# Mutations in a minibinder against a Paenibacillus ABC transporter protein

The target was a putative ABC transport system ATP-binding protein from Paenibacillus.

Target sequence: MTELMKAVNICKKYVPSSDSMELRPQSLSLEKEKIYVIKGKSGSGKSTLLNILGGIDRPTLGSVYYNGQSLYDLPDKEQSRIRNENFGFVFQSFNLIPEFTVKENIILPKYFNRYSNITPASISRMAEEMGIGSLLNRKVYQLSGGEQQRVAIARALITDPEILFADEPTGNLDSETSKVIVNLLTRTVTSRRATLVVVTHEEKLIDCEHTDLTISDGKIKVEDRDNGVSGI

Starting binder sequence: GLSEEEELEIVNIWARILKKIIKADEEGASEEIMDYYYELIDIYSKKVIRLENKENEIIQKAKMIFFMIFSTE

Here is the predicted structure of the unmutated complex.
């Protein structure tokens, strides 16, 4: 059992003069090769927490450690390398470039960091694994929401990240498509021995082994903060 | 500051540069040409991340794509 990420006394306050905080002070640990589901209502702090853990949004106070390194204290170039190479991101709104093809969207990480082991063969294999191999030359705006999310998952996984962050990954999808996408996401993360952190408001979204955390009013509830260990 | 139309034009130029670097790489462009495109994408990515419009979804999407891959220093 190996710790992957540790947040220590993190909080977030967007309005300095306000008495309220988007995320109240708290700590948590994430282990390698685990699936975490963070549940909460809109405005509970789910996305704020995920963005802080993902190195996207610096906490107002506190620290985030990734493999023992204090993430936000690293040089900017090193933080960017970690996000590009070691973190993957999947969003409710997909965040694809709609005028680009499927292939062009999947390959984007190659061109934002000159280091690359992304090849035409690795793109083809990823596309087949995601069930979008026949769509590689299709413009993304022509795709269904489920197809677009498969492209986003492919882009997130093409770098072989250690951890995948998914923010409401089925929130724009119908229930049948949601089940397919969740199964695809959890199976591919597990087969790659990666860690998955999903934030969602949906009950029973993931049916494989995972750790549930509940966030309310900017804080994870005590009964859910059993150090992220559940049935493992 | 910039109007929304001017901000969208910066995002459009950024997207066109990305398209060109992808095509140049596929065609086996020289190291000198690839260096030029890498410098150009760096310039325009910095312009995109500095855009102040927080309400336009196209602009926010572009910033998020860049942010996931690159620093905001």
């Amino acid at each position: 059992m190996t710790e992957l990420m540790k947040a220590v006394n993190i909080c977030k306050k967007y309005v300095p003069s306000s008495d309220s905080m988007e995320l109240r002070p708290q700590s948590l640990s994430l282990e390698k090769e685990k699936i975490y589901v963070i549940k909460g209502k809109s405005g509970s702090g789910k996305s704020t927490l995920l963005n802080i853990l993902g190195g996207i949004d610096r906490p107002t106070l506190g620290s985030v450690y990734y493999n023992g390194q204090s993430l936000y204290d690293l040089p900017d170039k090193e933080q960017s390398r970690i996000r590009n190479e070691n973190f993957g991101f999947v969003f409710q709104s997909f965040n694809l470039i709609p005028e680009f093809t499927v292939k062009e969207n999947i390959i984007l990480p190659k061109y934002f960091n000159r280091y690359s082991n992304i090849t035409p063969a690795s793109i083809s294999r990823m596309a087949e694994e995601m069930g979008i191999g026949s769509l590689l030359n299709r413009k993304v705006y022509q795709l269904s929401g489920g197809e677009q999310q498969r492209v986003a998952i492919a882009r997130a996984l093409i770098t072989d990240p250690e951890i995948l962050f998914a923010d409401e990954p089925t929130g724009n999808l119908d229930s049948e498509t949601s089940k397919v996408i969740v199964n695809l996401l959890t199976r591919t993360v597990t087969s790659r021995r990666a860690t998955l952190v999903v934030v969602t408001h949906e009950e029973k979204l993931i049916d494989c082994e995972h750790t549930d955390l509940t966030i309310s009013d900017g804080k994870i509830k005590v009964e859910d903060r059993d150090n992220g260990v559940s049935g493992i | 500051g910039l109007s929304e139309e001017e901000e969208l034009e910066i995002v459009n130029i950024w997207a066109r540069i990305l398209k060109k670097i992808i095509k140049a790489d596929e065609e086996g462009a020289s190291e000198e040409i690839m260096d030029y495109y890498y410098e150009l994408i760096d310039i325009y990515s910095k312009k995109v991340i500095r855009l102040e419009n927080k309400e336009n979804e196209i602009i926010q999407k572009a910033k998020m794509i860049f942010f996931m891959i690159f620093s905001t220093e």

All structures and effects described here were predicted by a structural model, and none was checked by experiment.

Round 1. Ser45Asp replaced a serine in the binder's second helix that only grazed the target's Phe112. The modelled interaction got weaker, and the starting design remained the current lead. Asp45 made no stable target contact, while binder Lys61 lost target Asn95 and binder Met68 picked up target Ile56. A carboxylate beside a phenyl ring probably gave up some hydration for nothing in return.

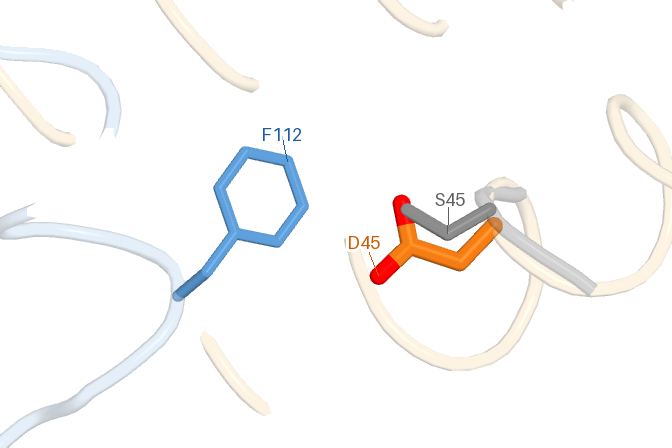
Ser45Asp beside target Phe112, with the old side chain in gray, the new one in orange and the target in blue. Here and below, any dashes link polar atoms that lie close in one sampled model; the text goes by what most predictions agree on, which may be fewer bonds.

Round 2. Asp25Trp, Lys61Gln and Ser71Tyr were made together. In the first helix, Asp25 had formed a salt bridge with target Lys110 and both touched and hydrogen-bonded to target Tyr111. Lys61, in the third helix, had rested on target Asn95, and Ser71, in the tail, had hydrogen-bonded to target Asp76. The predicted effect was strongly negative, and the set was dropped. Trp25 lay against the target's Ile107, Lys110, Pro120 and Ile123, Gln61 bonded to its Leu96 backbone, and Tyr71 moved to its Arg81, Asn84, Phe112 and Asn113. The new packing apparently could not repay the lost polar bonds, though no single mutation could be blamed.

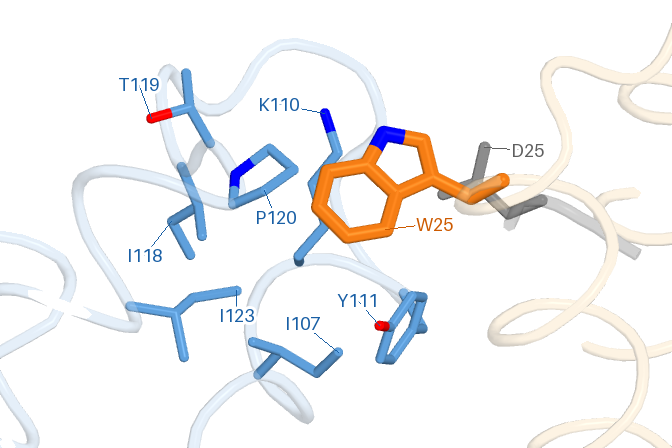
Asp25Trp among target residues including Ile107, Lys110, Tyr111, Pro120 and Ile123.

Round 3. Leu18Pro changed a first-helix residue that sat against the target's Phe100, Leu108 and Phe112. The modelled interaction became much weaker, so leucine stayed. Pro18 reached the same partners, but binder Ala15 lost its contact with target Phe100. Proline lacks the amide hydrogen that helical bonding needs, so the likely cost was a strained helix.

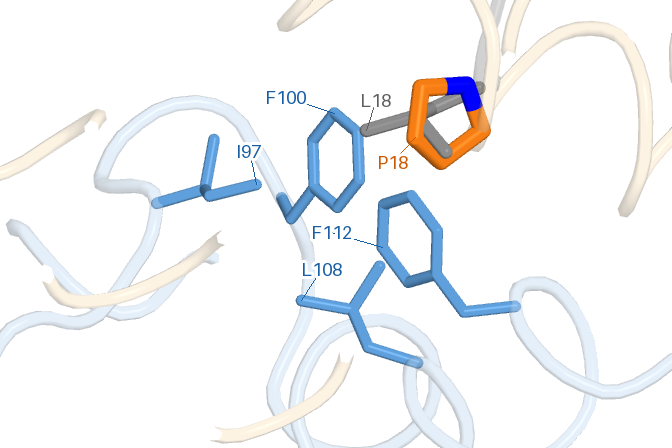
Leu18Pro with target Ile97, Phe100, Leu108 and Phe112.

Round 4. Leu18Phe put an aromatic ring where the leucine met target Phe100, Leu108 and Phe112. The predicted effect was neutral, and the mutation was not kept. Phe18 held those contacts and added target Tyr111, suggesting that the patch had room for a ring but was already adequately covered by leucine.

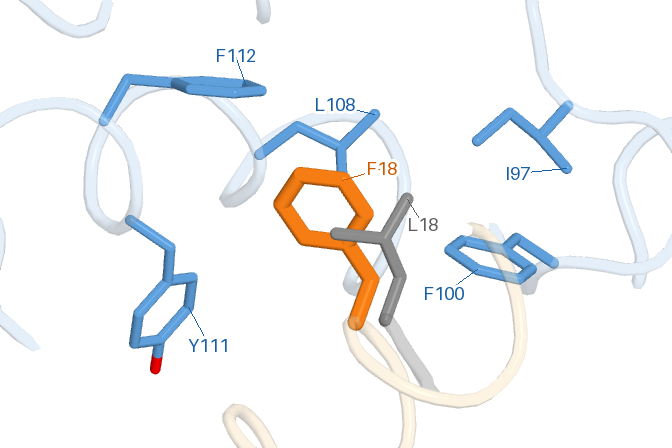
Leu18Phe with target Ile97, Phe100, Leu108, Tyr111 and Phe112.

Round 5. Lys61Ile replaced the third-helix lysine lying on target Asn95. This strengthened the modelled interaction, and the variant became the current lead. Ile61 still touched Asn95, and binder Ile69 gained a contact with target Pro109. The lysine had formed no salt bridge with the target, so a nonpolar side chain was probably easier to bury there.

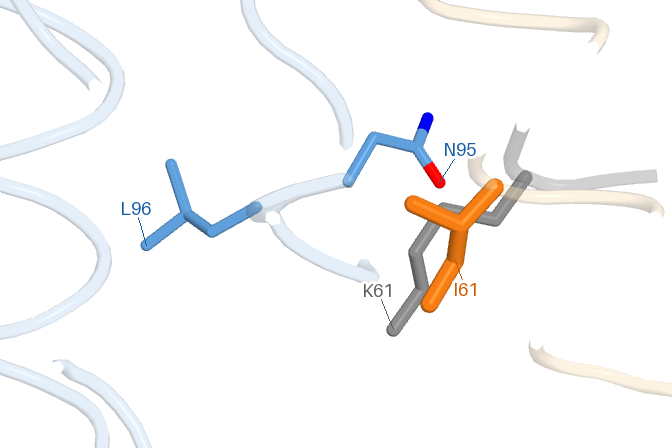
Lys61Ile next to target Asn95 and Leu96.

Round 6. Lys19Glu, Met64His and Phe70Leu came as a set. Lys19, in the first helix, had lain on target Phe100 and formed a salt bridge with target Glu104. Met64, in the third, had touched target Phe91 and Asn95, and Phe70, in the tail, had made a backbone hydrogen bond to target Arg83. The effect was predicted to be negative, and the current lead stood. Glu19 now put a negative charge near Glu104, His64 hydrogen-bonded to Asn95 but left Phe91, and Leu70 added a backbone bond to target Ser80. Charge repulsion and lost hydrophobic packing were both plausible causes, which this round could not separate.

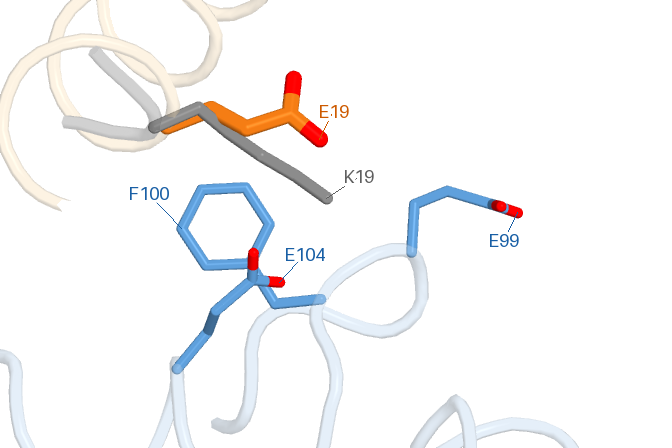
Lys19Glu with target Glu99, Phe100 and Glu104.

Round 7. Met68Val shortened a third-helix side chain that nestled against target Phe89 and Phe91. The modelled interaction was about as strong as before, and methionine was retained. Val68 kept both rings and reached target Ile56, while the binder's tail lost hydrogen bonds from Phe70 to target Arg83 and from Ser71 to target Asp76. The gain and the losses may have cancelled.

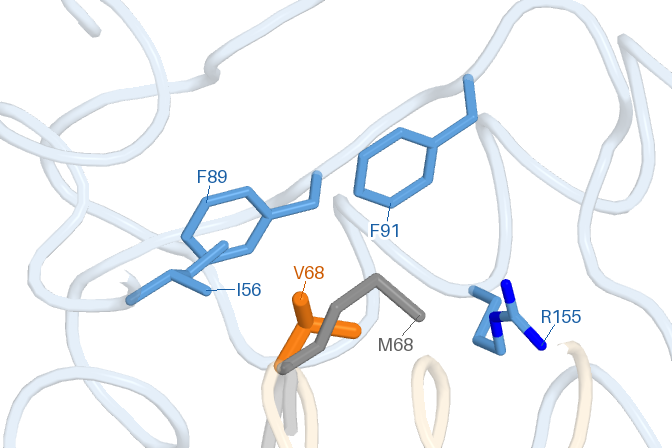
Met68Val with target Ile56, Phe89, Phe91 and Arg155.

Round 8. Ile58Leu altered a third-helix residue with no lasting target contact. The predicted effect was positive, and the mutation joined the current lead. Leu58 itself only brushed target Ile97, but binder Ile61, a turn away, now also met target Leu96, Ile97 and Pro98. The benefit therefore seemed indirect, with leucine perhaps letting the helix settle against this target loop.

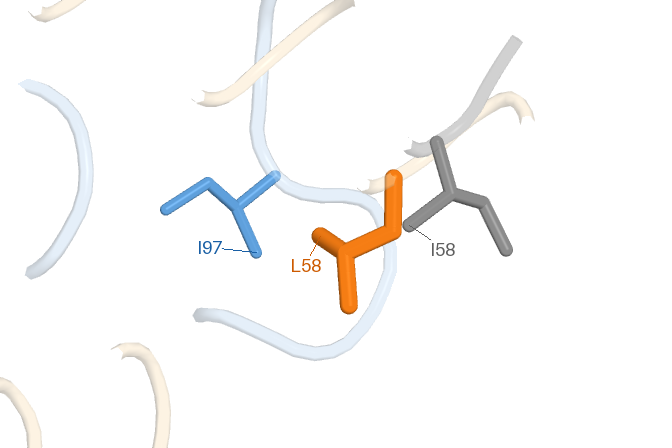
Ile58Leu near target Ile97.

Round 9. Phe67Glu, Met68Phe and Ile69Tyr changed the end of the third helix. Phe67 had been in only marginal contact with target Ile56 and Arg83, and Met68 had covered target Phe89 and Phe91. Ile69 had touched target Pro109 and Phe112, with a backbone hydrogen bond to target Asn84. The modelled interaction hardly changed, and none of them was kept. Glu67 stayed peripheral, while Phe68 left Phe91 and spread over target Ile56, Arg83, Phe87, Gly88 and Phe89. Tyr69 touched the isoleucine's partners without its backbone bond. The rearranged packing was apparently worth no more than the old.

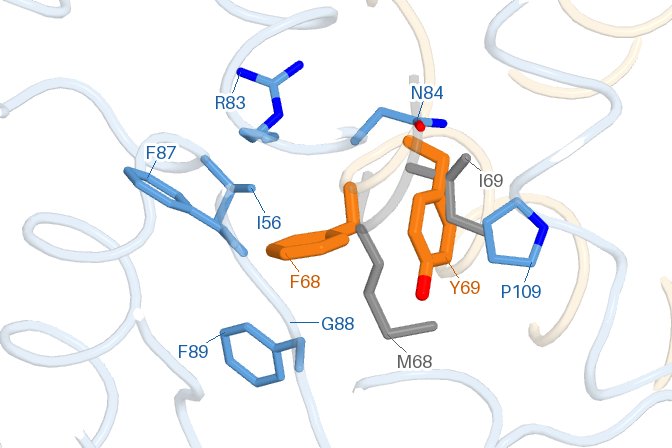
Met68Phe and Ile69Tyr with target Ile56, Arg83, Asn84, Phe87, Gly88, Phe89 and Pro109.

Round 10. Ile69Tyr was made alone, where isoleucine contacted target Asn84, Pro109 and Phe112. Its predicted effect was negligible, leaving the current lead unchanged. Tyr69 lay against the same residues but lacked the backbone bond to Asn84, and binder Tyr38 and Ser71 lost hydrogen bonds to target Lys110 and Ser80, respectively. Those losses may have offset any benefit from the larger ring.

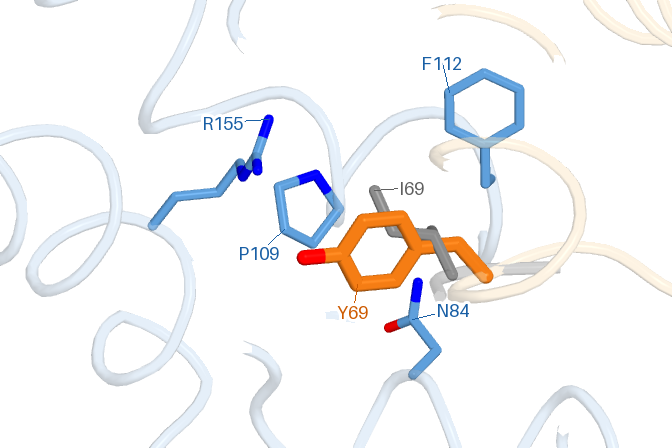
Ile69Tyr with target Asn84, Pro109, Phe112 and Arg155.

Round 11. Phe67Trp was paired with Ser71Tyr. Phe67 had skimmed target Ile56 and Arg83, and Ser71 had hydrogen-bonded to target Asp76 and, through the backbone, Ser80. The modelled interaction held level, and the pair was set aside. Trp67 settled on Ile56 with a backbone bond to Arg83, while Tyr71 leaned on Asp76 and Ser80 but gave up the bond to Asp76. Extra aromatic bulk seemed to offer little here.

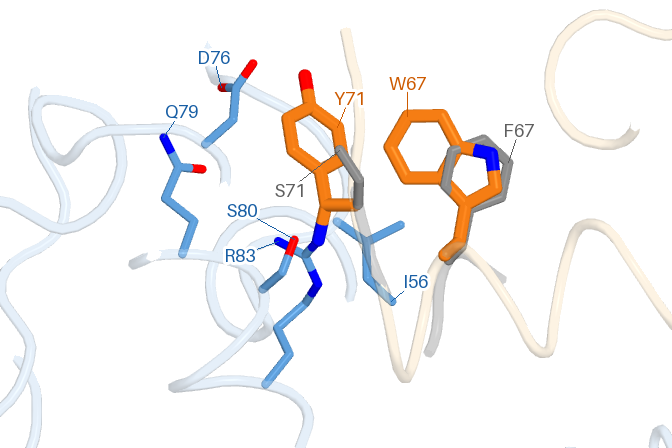
Ser71Tyr and Phe67Trp with target Ile56, Asp76, Gln79, Ser80 and Arg83.

Round 12. Ile22Met and Asp25Phe changed adjacent turns of the first helix. Ile22 had touched target Glu104, Ile107 and Tyr111, and Asp25 had made its polar bonds to target Lys110 and Tyr111. Together they weakened the modelled interaction and were discarded. Met22 exchanged Ile107 for target Phe100 and Leu108, and Phe25 merely rested on Tyr111. Binder Glu26 left target Lys103 and took over the bonds to Lys110 and Tyr111, which may have partly made up for the missing aspartate.

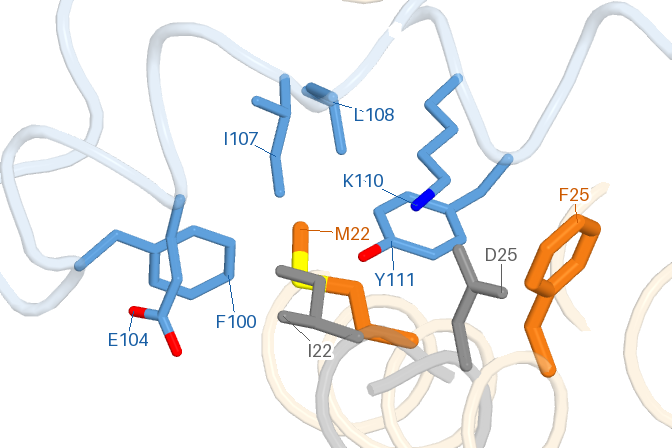
Ile22Met and Asp25Phe with target Phe100, Glu104, Ile107, Leu108, Lys110 and Tyr111.

Round 13. Thr72Glu replaced a tail residue in loose contact with target Asp76, Ser80 and Arg83. Essentially no effect was predicted, and threonine stayed. Glu72 found no regular partner on the target, so its charge probably remained in solvent.

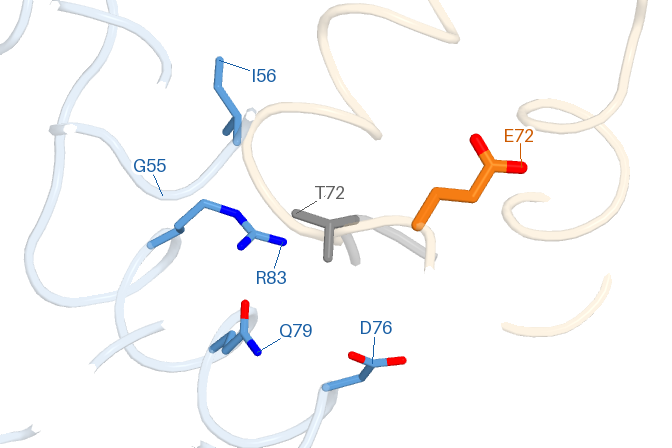
Thr72Glu with target Gly55, Ile56, Asp76, Gln79 and Arg83.

Round 14. Asp25Leu swapped the aspartate bonded to target Lys110 and Tyr111 for a nonpolar residue of similar shape. The modelled interaction got far weaker, and the mutation was rejected. Leu25 scarcely reached Lys110, and both the salt bridge and the hydrogen bond disappeared, as did the bond from binder Tyr38 to the Lys110 backbone. This isolated change pointed to the carboxylate as the important feature, consistent with rounds 2 and 12.

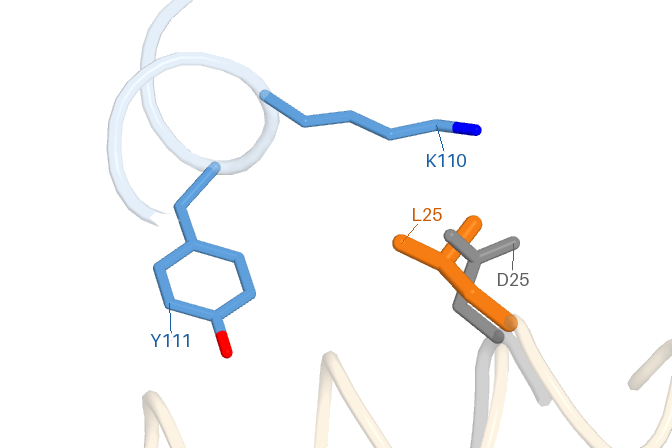
Asp25Leu facing target Lys110 and Tyr111.

Round 15. Ile69Tyr was combined with Phe70Ala. Ile69 had contacted target Asn84, Pro109 and Phe112, and Phe70 had touched the same Phe112 while making a backbone bond to target Arg83. The predicted effect was positive, and this design became the current lead. Tyr69 now kept the backbone bond to Asn84 and extended to target Arg155, while Ala70 preserved the phenylalanine's contacts. Since Ile69Tyr alone had been neutral, Phe70Ala evidently mattered, either by itself or by giving the tyrosine room.

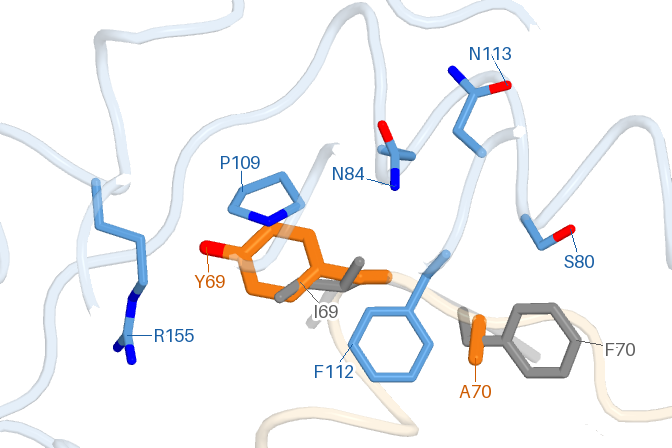
Ile69Tyr and Phe70Ala with target Ser80, Asn84, Pro109, Phe112, Asn113 and Arg155.

Round 16. Ile21Ala, Phe66Val and Phe67Leu each made a side chain smaller. Ile21, in the first helix, had lain on target Tyr111. In the third helix, Phe66 had grazed target Arg83, and Phe67 had by now settled on target Ile56 with a backbone bond to Arg83. The modelled interaction grew stronger, and all three were carried forward. Ala21 only brushed Tyr111, while Val66 and Leu67 behaved like their predecessors. Binder Trp14 gained target Phe112, binder Lys19 bonded to the target's Glu99 backbone, and binder Tyr38 reached target Asn113. Less bulk may have let the helices seat better, but the contacts did not reveal which mutation was responsible.

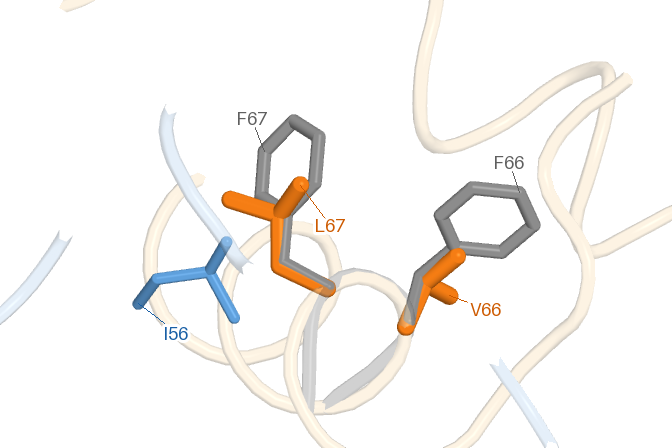
Phe67Leu and Phe66Val near target Ile56.

The design from round 16 was the best overall, with a confidently predicted interface and a much stronger modelled interaction than the start. It carried Ile21Ala, Ile58Leu, Lys61Ile, Phe66Val, Phe67Leu, Ile69Tyr and Phe70Ala.

Final binder sequence: GLSEEEELEIVNIWARILKKAIKADEEGASEEIMDYYYELIDIYSKKVIRLENKENELIQIAKMIVLMYASTE

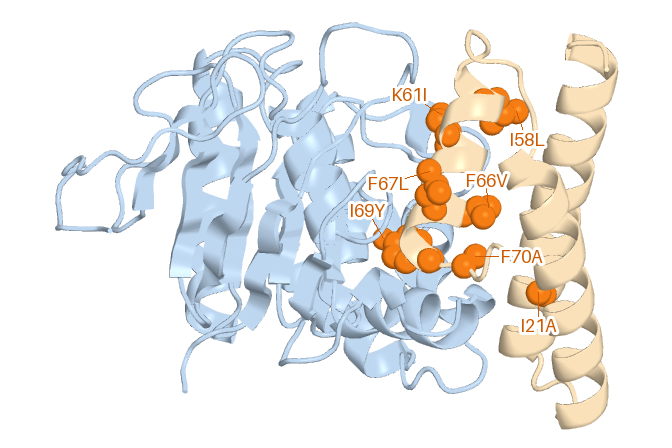
The whole final complex, with the target in pale blue, the binder in pale orange and side chains that differ from the start as orange spheres.

Against this target, the predictions favor an unbroken first helix whose nonpolar face, formed by binder Trp14, Ala15, Leu18 and Ile22, covers the target's Ile97, Phe100, Leu108, Tyr111 and Phe112. They also favor matched charges around that face. The clearest case is binder Asp25 against target Lys110 and Tyr111. Binder Lys19 against target Glu104 has support only from a combined change, and the salt bridges from binder Glu26 and Asp35 to target Lys103 and Arg114 were not tested directly.

On the binder's third helix, the predictions favor Leu58 and Ile61 beside the target's Asn95 to Pro98 loop, and nonpolar residues at 64 and 68 over the patch formed by target Phe89 and Phe91. They prefer binder Tyr69 when paired with Ala70, and smaller nonpolar residues at binder positions 21, 66 and 67 as a group. They argue against proline at binder position 18, a hydrophobic residue at 25, aspartate at 45 and probably an acid at 19, and they showed no reward for variants with larger aromatics at 18, 67, 68 or 71.